# Nanobody substitutions against a Spirochaetaceae HPr domain-containing protein

Target, an HPr domain-containing protein from Spirochaetaceae: MEKTSAIIHNEKGIHVRPSGLIFKAIMGYSGTIIVTKDGVDTEINDIISILTLGLGHNCQIEISVNGENEKEMIGILKGLFEKSYEFEEQ

Starting nanobody (the binder), numbered sequentially along the chain: QVQLQESGGGLVQAGGSLRLSCAASGSSISSDPVGWYRQAPGKQREFVAISDSRYSLEAGSVKGRFTISRDNAKNTVYLQMNSLEPEDTAVYYCNVIIGNRLYWGQGTQVTVSA

Here is the predicted structure of the unmutated complex.
């Protein structure tokens, strides 16, 4: 099991587009990924489980990964959650 | 109480088009994330498309063929499905996230014949 903390730097938070990138990164992963926000644990495994976290700018979370290649996966997730994003509006 | 009702499904030939509707009652959904999922027989429910009114995202398998849109006056979200293929055959469900809570509709059947 690997654990790390992350701070959401993106000004608009983890909306649909960053959530899509995180979902793509975890798609097909056989292990368990848990995000803890305000003492509440949520397993993330789909774009809707990521969106329901409601992660805004400066939100602090804990990421837990338990499974195959968990050290690599947790590093990818920390990077994706903390990244500042630029997307074109539709 | 929030309720979602899908409509617009049916039988269509490959290459055809359908527009699905997801009408919400009990709450406005004008700015909330609304998505579409589908489930084919014997398969797990899979992501199709989602929009939060500023941004949208489609699954790779439907990108360029399906478009999500909104009519806030009718409190309704649409899924325009073009260039339909037999593998798009499924029950289509809409969902909305309001205040970190997830609500699902009952689904509408789409059948694409060869």

All structures and effects on binding described here were predicted computationally, not measured.

## 1. Asp52→Val

Asp52→Val in CDR2 gave a much poorer predicted binder than the starting design. Asp52 had rested against the target's Val16, but with valine no reliable binding pose emerged. A hydrophobic neighbour was evidently not reason enough to remove the carboxylate.

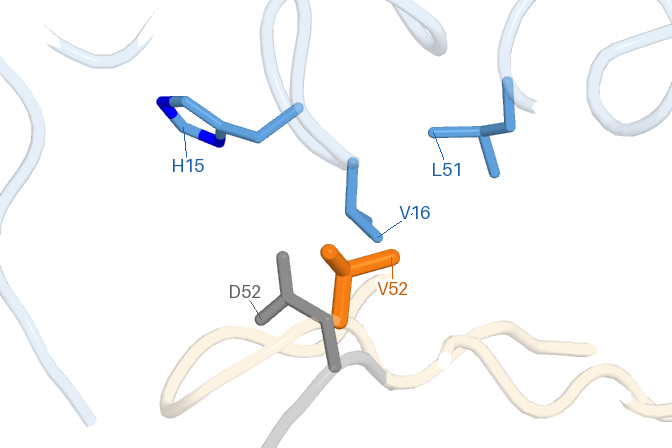
Asp52→Val overlaid on the earlier pose near target His15, Val16 and Leu51, with the old side chain gray, the new one orange and target residues blue. Only one of the repeated predictions is pictured each time, with dashes for its possible hydrogen bonds; the text follows the consensus of the predictions, so the two can differ.

## 2. Asp52→Ser and Asn100→Arg

Combining Asp52→Ser with Asn100→Arg in CDR3 also produced a far poorer predicted binder. The original residues had touched target Val16 and Thr52, respectively, whereas the variant could not be placed with confidence. Either the lost acid or the bulky new cation could have been responsible.

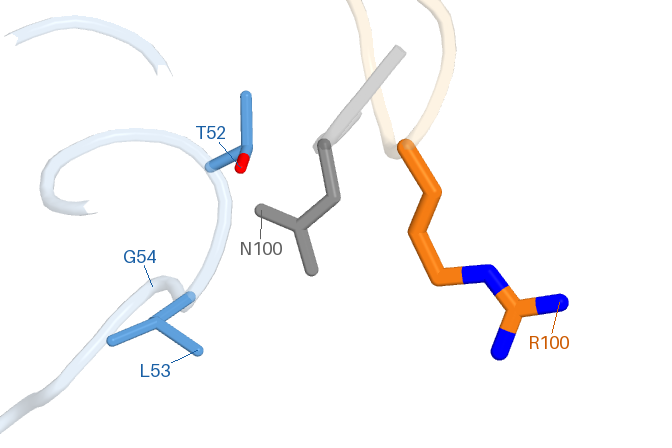
Asn100→Arg overlaid on the earlier pose beside target Thr52, Leu53 and Gly54.

## 3. Asp52→Trp and Leu57→Met

With Asp52→Trp and Leu57→Met, both in CDR2, the design was a much poorer predicted binder and its pose was uncertain. Leu57 had only grazed target Val16, Gly20 and Ile47. An indole may have crowded the site beside Val16, although the two substitutions could not be separated.

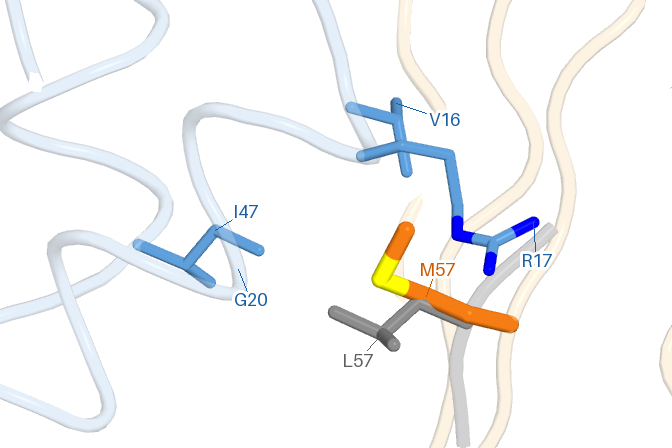
Leu57→Met overlaid on the earlier pose near target Val16, Arg17, Gly20 and Ile47.

## 4. Tyr55→Arg

Tyr55→Arg in CDR2 made the nanobody a far poorer predicted binder, without a dependable pose. The tyrosine had hydrogen-bonded to target Lys12 and lain against His15, Arg17, Phe87 and Glu89. A positive charge close to Lys12 and Arg17 was plausibly repelled.

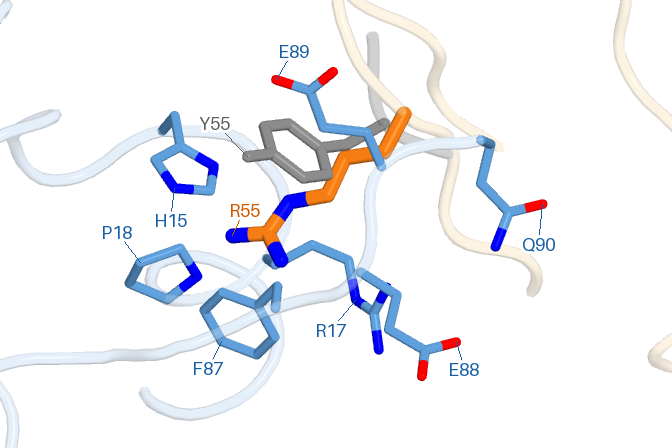
Tyr55→Arg overlaid on the earlier pose among target His15, Arg17, Phe87 and Glu89.

## 5. Ile97→Thr

A much poorer predicted binder resulted from Ile97→Thr in CDR3. Ile97 had covered Ile48, Leu51 and Thr52 on a target helix, and the variant's placement was unreliable. Threonine keeps the branched shape but is smaller and polar, probably a poor match for this largely hydrophobic patch.

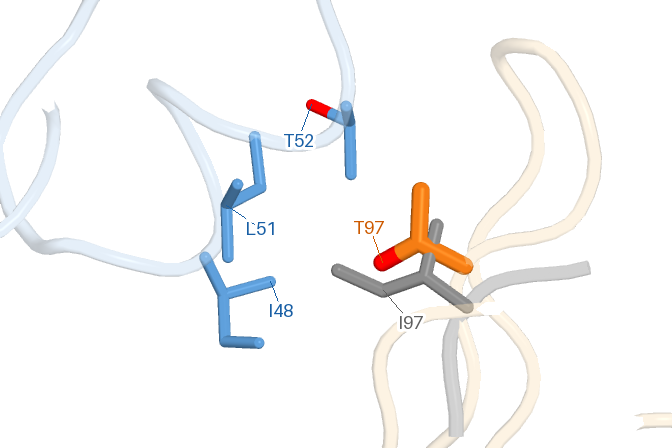
Ile97→Thr beside target Ile48, Leu51 and Thr52.

## 6. Leu102→Met

Leu102→Met in CDR3, though conservative, yielded a far poorer predicted binder. Leucine had packed against target Ile48, while methionine left the pose unresolved. The contact may depend on leucine's branched shape as well as its hydrophobicity.

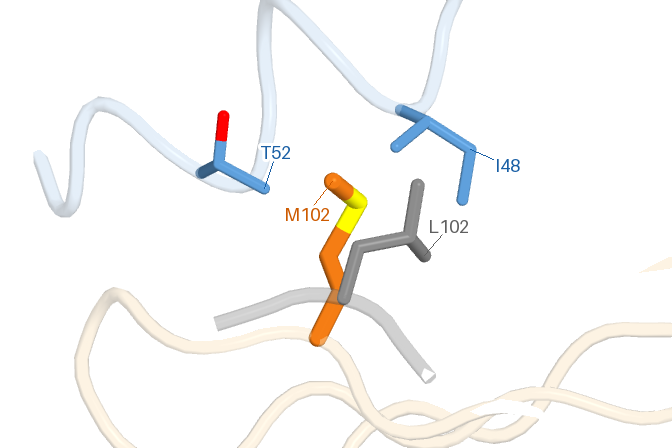
Leu102→Met beside target Ile48 and Thr52.

## 7. Asp52→Leu

The Asp52→Leu design was a much poorer predicted binder, with no convincing pose to preserve the contact with target Val16. Leucine resembles aspartate in outline, which suggested that polarity or charge mattered here beyond simply filling space.

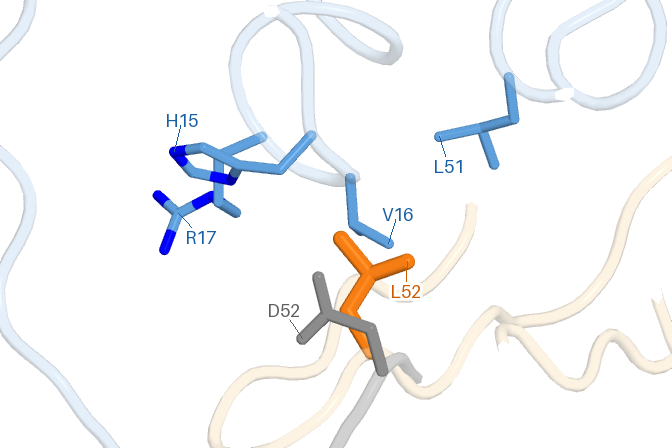
Asp52→Leu overlaid on the earlier pose near target His15, Val16, Arg17 and Leu51.

## 8. Asp52→Tyr

Asp52→Tyr gave a poorer predicted binder. The nanobody docked differently: instead of meeting target Val16, residue 52 hydrogen-bonded to the backbone of Gly79 and packed against Gly79 and Leu80. These contacts belonged to another binding mode and apparently did not compensate for the original one. The starting design remained the running best.

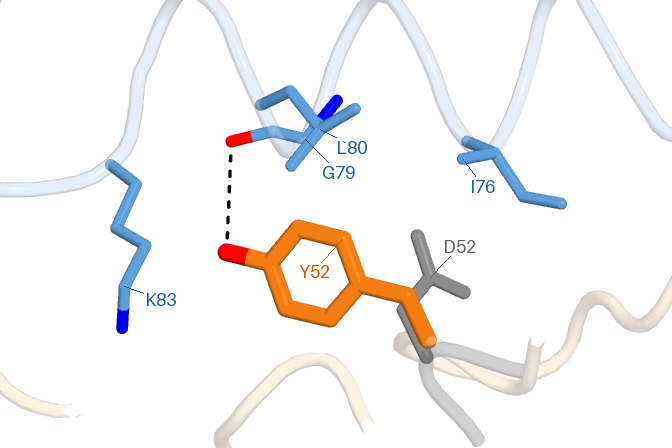
Asp52→Tyr near target Ile76, Gly79, Leu80 and Lys83, with the earlier binder overlaid on the new pose.

## 9. Asn95→Thr

Asn95→Thr in CDR3 produced a better predicted binder and became the running best. Asparagine had brushed target Ile48, whereas threonine made no persistent target contact, so direct contacts did not explain the gain. Threonine's preference for β-strands may have steadied the base of the loop.

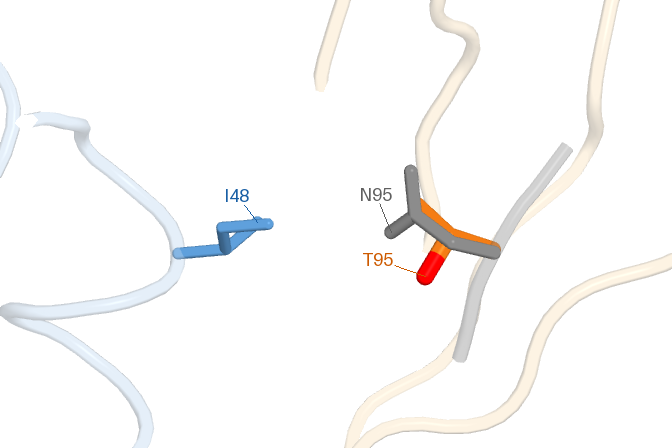
Asn95→Thr near target Ile48.

## 10. Arg54→Asp

Adding Arg54→Asp in CDR2 made a better predicted binder than the running best and was carried forward. Arg54 had formed a salt bridge with target Glu89, but also sat near the like-charged Lys12. Aspartate gave up the Glu89 pairing and bridged to Lys12 instead. Turning a repulsion into an attraction was the likely benefit.

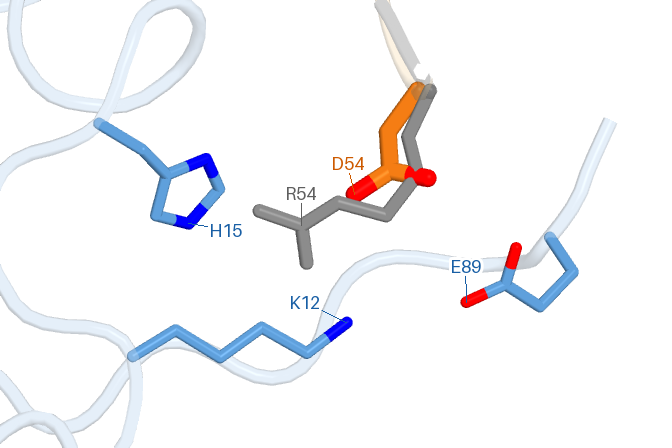
Arg54→Asp among target Lys12, His15 and Glu89.

## 11. Asp52→Arg

Asp52→Arg left the design a far poorer predicted binder, lacking a trustworthy pose. In the running best, Asp52 both touched target Val16 and hydrogen-bonded to its backbone. A carboxylate can accept a hydrogen bond from a backbone amide, which arginine's side chain cannot, and the added positive charge may have been unwelcome near target Arg17.

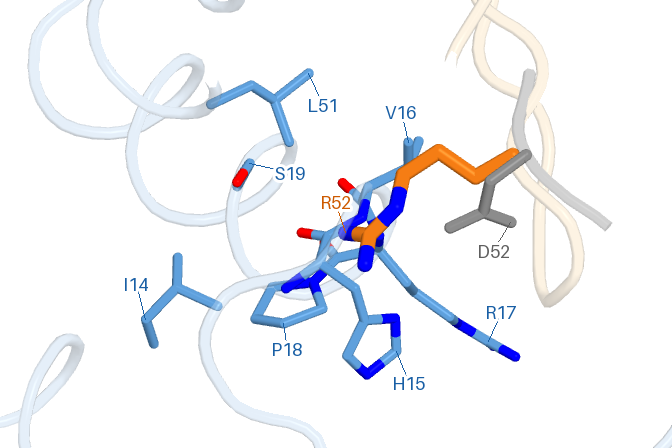
Asp52→Arg overlaid on the earlier pose near target His15, Val16, Arg17 and Pro18.

## 12. Tyr55→Phe and Leu57→Glu

Together, Tyr55→Phe and Leu57→Glu gave a much poorer predicted binder whose position on the target was uncertain. Tyr55 by then lay against target Val16 and Arg17, and Leu57 lightly touched Gly20 and Ile47. Placing a charge by that nonpolar surface may have been costly, but the lost hydroxyl could also have contributed.

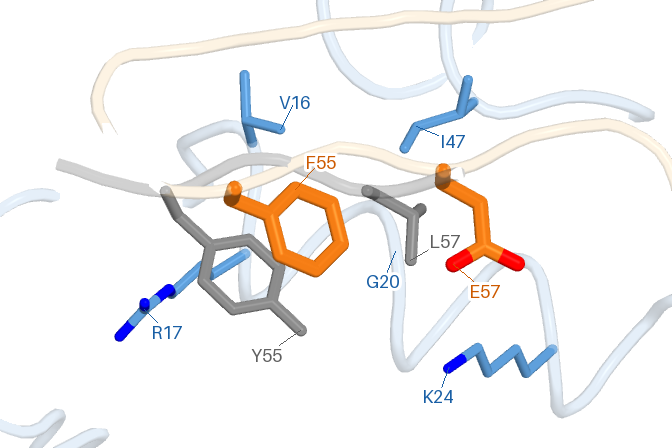
Tyr55→Phe and Leu57→Glu near target Val16, Arg17, Gly20, Lys24 and Ile47.

## 13. Val34→Ala

Val34→Ala in CDR1 gave a comparable predicted binder and was not retained at this step. Neither side chain contacted the target consistently. Binder Pro33 gained packing against target Leu51 while binder Ile50 lost it against target Ile47, an exchange that may have balanced out.

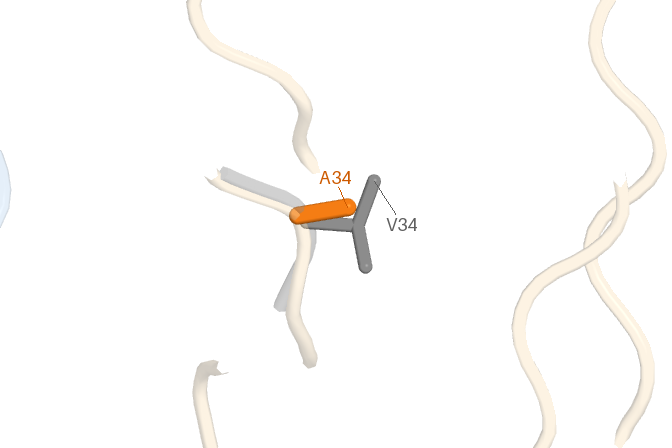
Val34→Ala, with no target residue close enough to be drawn.

## 14. Ser51→Pro and Asn100→Ser

Ser51→Pro in CDR2, paired with Asn100→Ser, produced a far poorer predicted binder with no reliable pose. Both original contacts had been light, Ser51 with target Val16 and Asn100 with the stretch from Leu51 to Gly54. Proline might have distorted the backbone next to binder Asp52, though it was not tested alone.

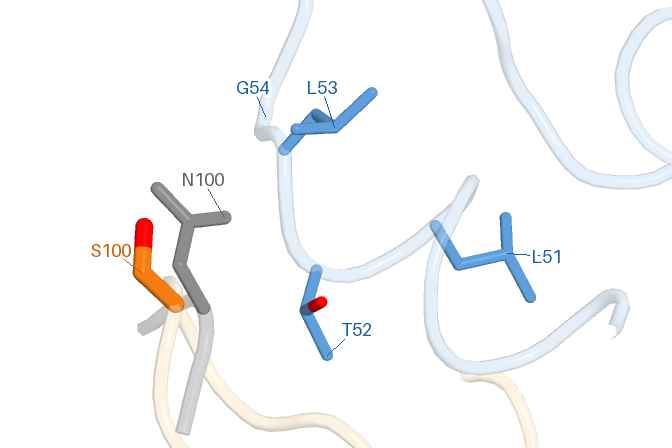
Asn100→Ser beside target Leu51, Thr52, Leu53 and Gly54.

## 15. Asp52→Asn and Leu102→Ser

The design carrying Asp52→Asn and Leu102→Ser was a much poorer predicted binder. Asn52 still touched target Val16 but lacked the backbone hydrogen bond, and Ser102 merely skimmed Ile48 and Thr52 where leucine had packed against Ile48. The salt bridge from binder Asp54 to target Lys12 also disappeared. Polar and hydrophobic contacts thus suffered together, and neither substitution could be singled out.

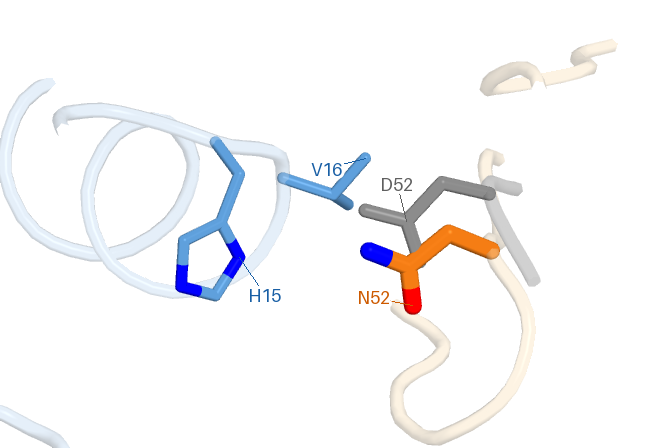
Asp52→Asn beside target His15 and Val16.

## 16. Leu102→Lys

Leu102→Lys resulted in a far poorer predicted binder. Lysine still packed against target Ile48, so the persistence of a contact said little about its quality. Like methionine it is flexible and unbranched, and it also brought a charge to a hydrophobic surface, probably compounding a poorer fit.

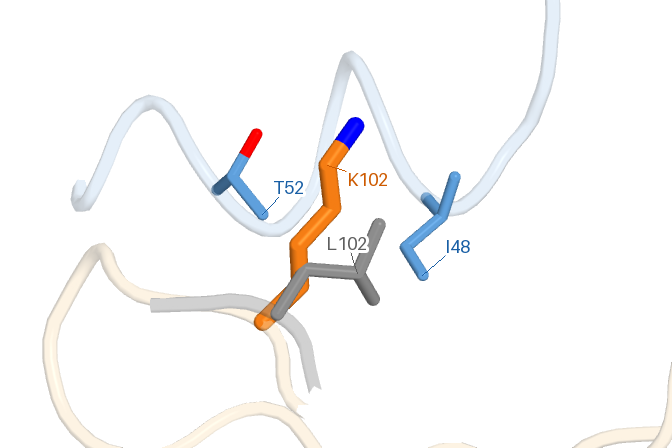
Leu102→Lys beside target Ile48 and Thr52.

## 17. Val34→Ala and Tyr55→Gly

Val34→Ala with Tyr55→Gly gave a better predicted binder, and both entered the running best. Ala34 stayed clear of the target, and Gly55 only brushed Val16, Arg17 and Gln90, giving up the tyrosine's packing on the first two. The Pro33–Leu51 gain and Ile50–Ile47 loss of design 13 recurred. In addition, binder Ile50 now packed against target Val16, and binder Asp54 against target His15.

Because Val34→Ala alone had been neutral, the improvement probably came from glycine, alone or in concert with alanine. Its small size and backbone freedom may have let CDR2 settle more closely against the target.

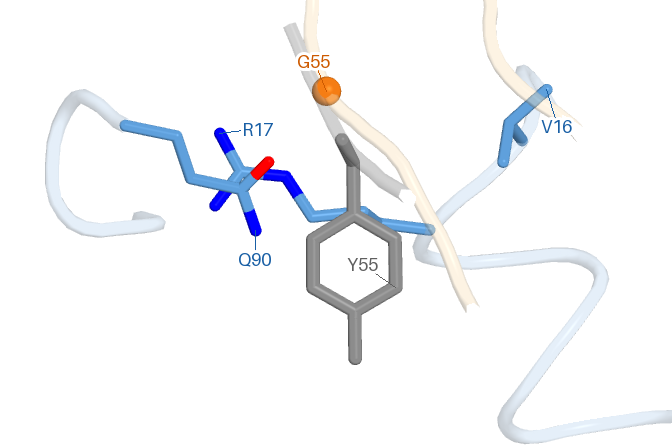
Tyr55→Gly near target Val16, Arg17 and Gln90.

## 18. Asp52→Arg

Repeated on the new running best, Asp52→Arg again made a much poorer predicted binder. Aspartate had kept its packing and backbone hydrogen bond with target Val16, while the arginine variant could not be docked reliably. Glycine at binder position 55 had evidently not relaxed the requirement at 52.

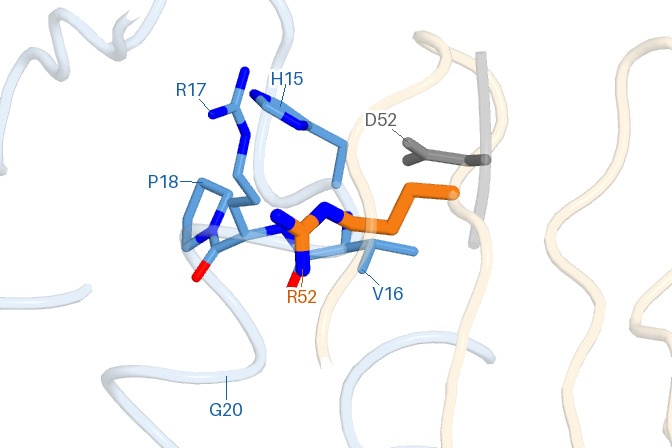
Asp52→Arg overlaid on the earlier pose near target His15, Val16, Arg17 and Gly20.

## Overall best design

Design 17 was the overall best, carrying Val34→Ala, Arg54→Asp, Tyr55→Gly and Asn95→Thr. It was a far better predicted binder than the starting nanobody, with a confidently modelled interface.

Final sequence: QVQLQESGGGLVQAGGSLRLSCAASGSSISSDPAGWYRQAPGKQREFVAISDSDGSLEAGSVKGRFTISRDNAKNTVYLQMNSLEPEDTAVYYCTVIIGNRLYWGQGTQVTVSA

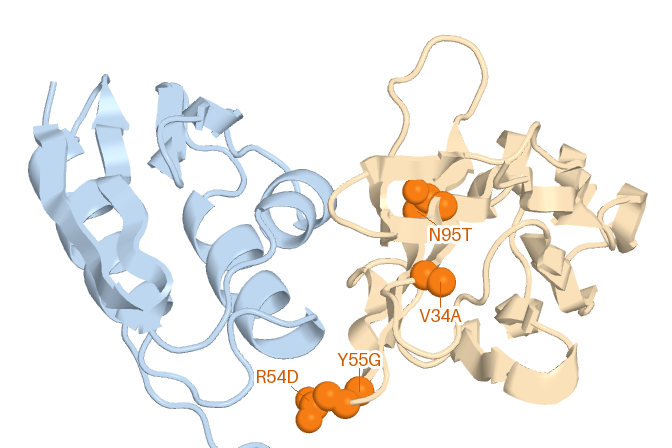
The final complex, with the target pale blue, the binder pale orange and side chains that differ from the start shown as orange spheres.

## What the predictions favored

Against the target's Lys12–Arg17 segment, the predictions favored small acidic side chains in CDR2. In the final model, binder Asp52 hydrogen-bonded to the Val16 backbone, and Asp54 formed salt bridges with Lys12 and Arg17 and a hydrogen bond with His15. Gly55 suited this loop when accompanied by Ala34. Binder Ile50 and Leu57 supplied hydrophobic cover for target Val16, and binder Ser56 made a backbone hydrogen bond with target Gln90.

Against the target helix bearing Ile47, Ile48, Leu51 and Thr52, they favored branched hydrophobic residues at binder positions 97 (isoleucine) and 102 (leucine). Binder Pro33, Tyr37, Phe47, Asn100 and Trp104 completed this face, with Tyr37 also hydrogen-bonding to target Asp46. Threonine was preferred to asparagine at binder position 95, despite making no lasting contact.

The changes to avoid, by these predictions, were replacing binder Asp52, placing arginine at 52, 54 or 55 near the target's basic residues, and exchanging Ile97 or Leu102 for polar or unbranched side chains.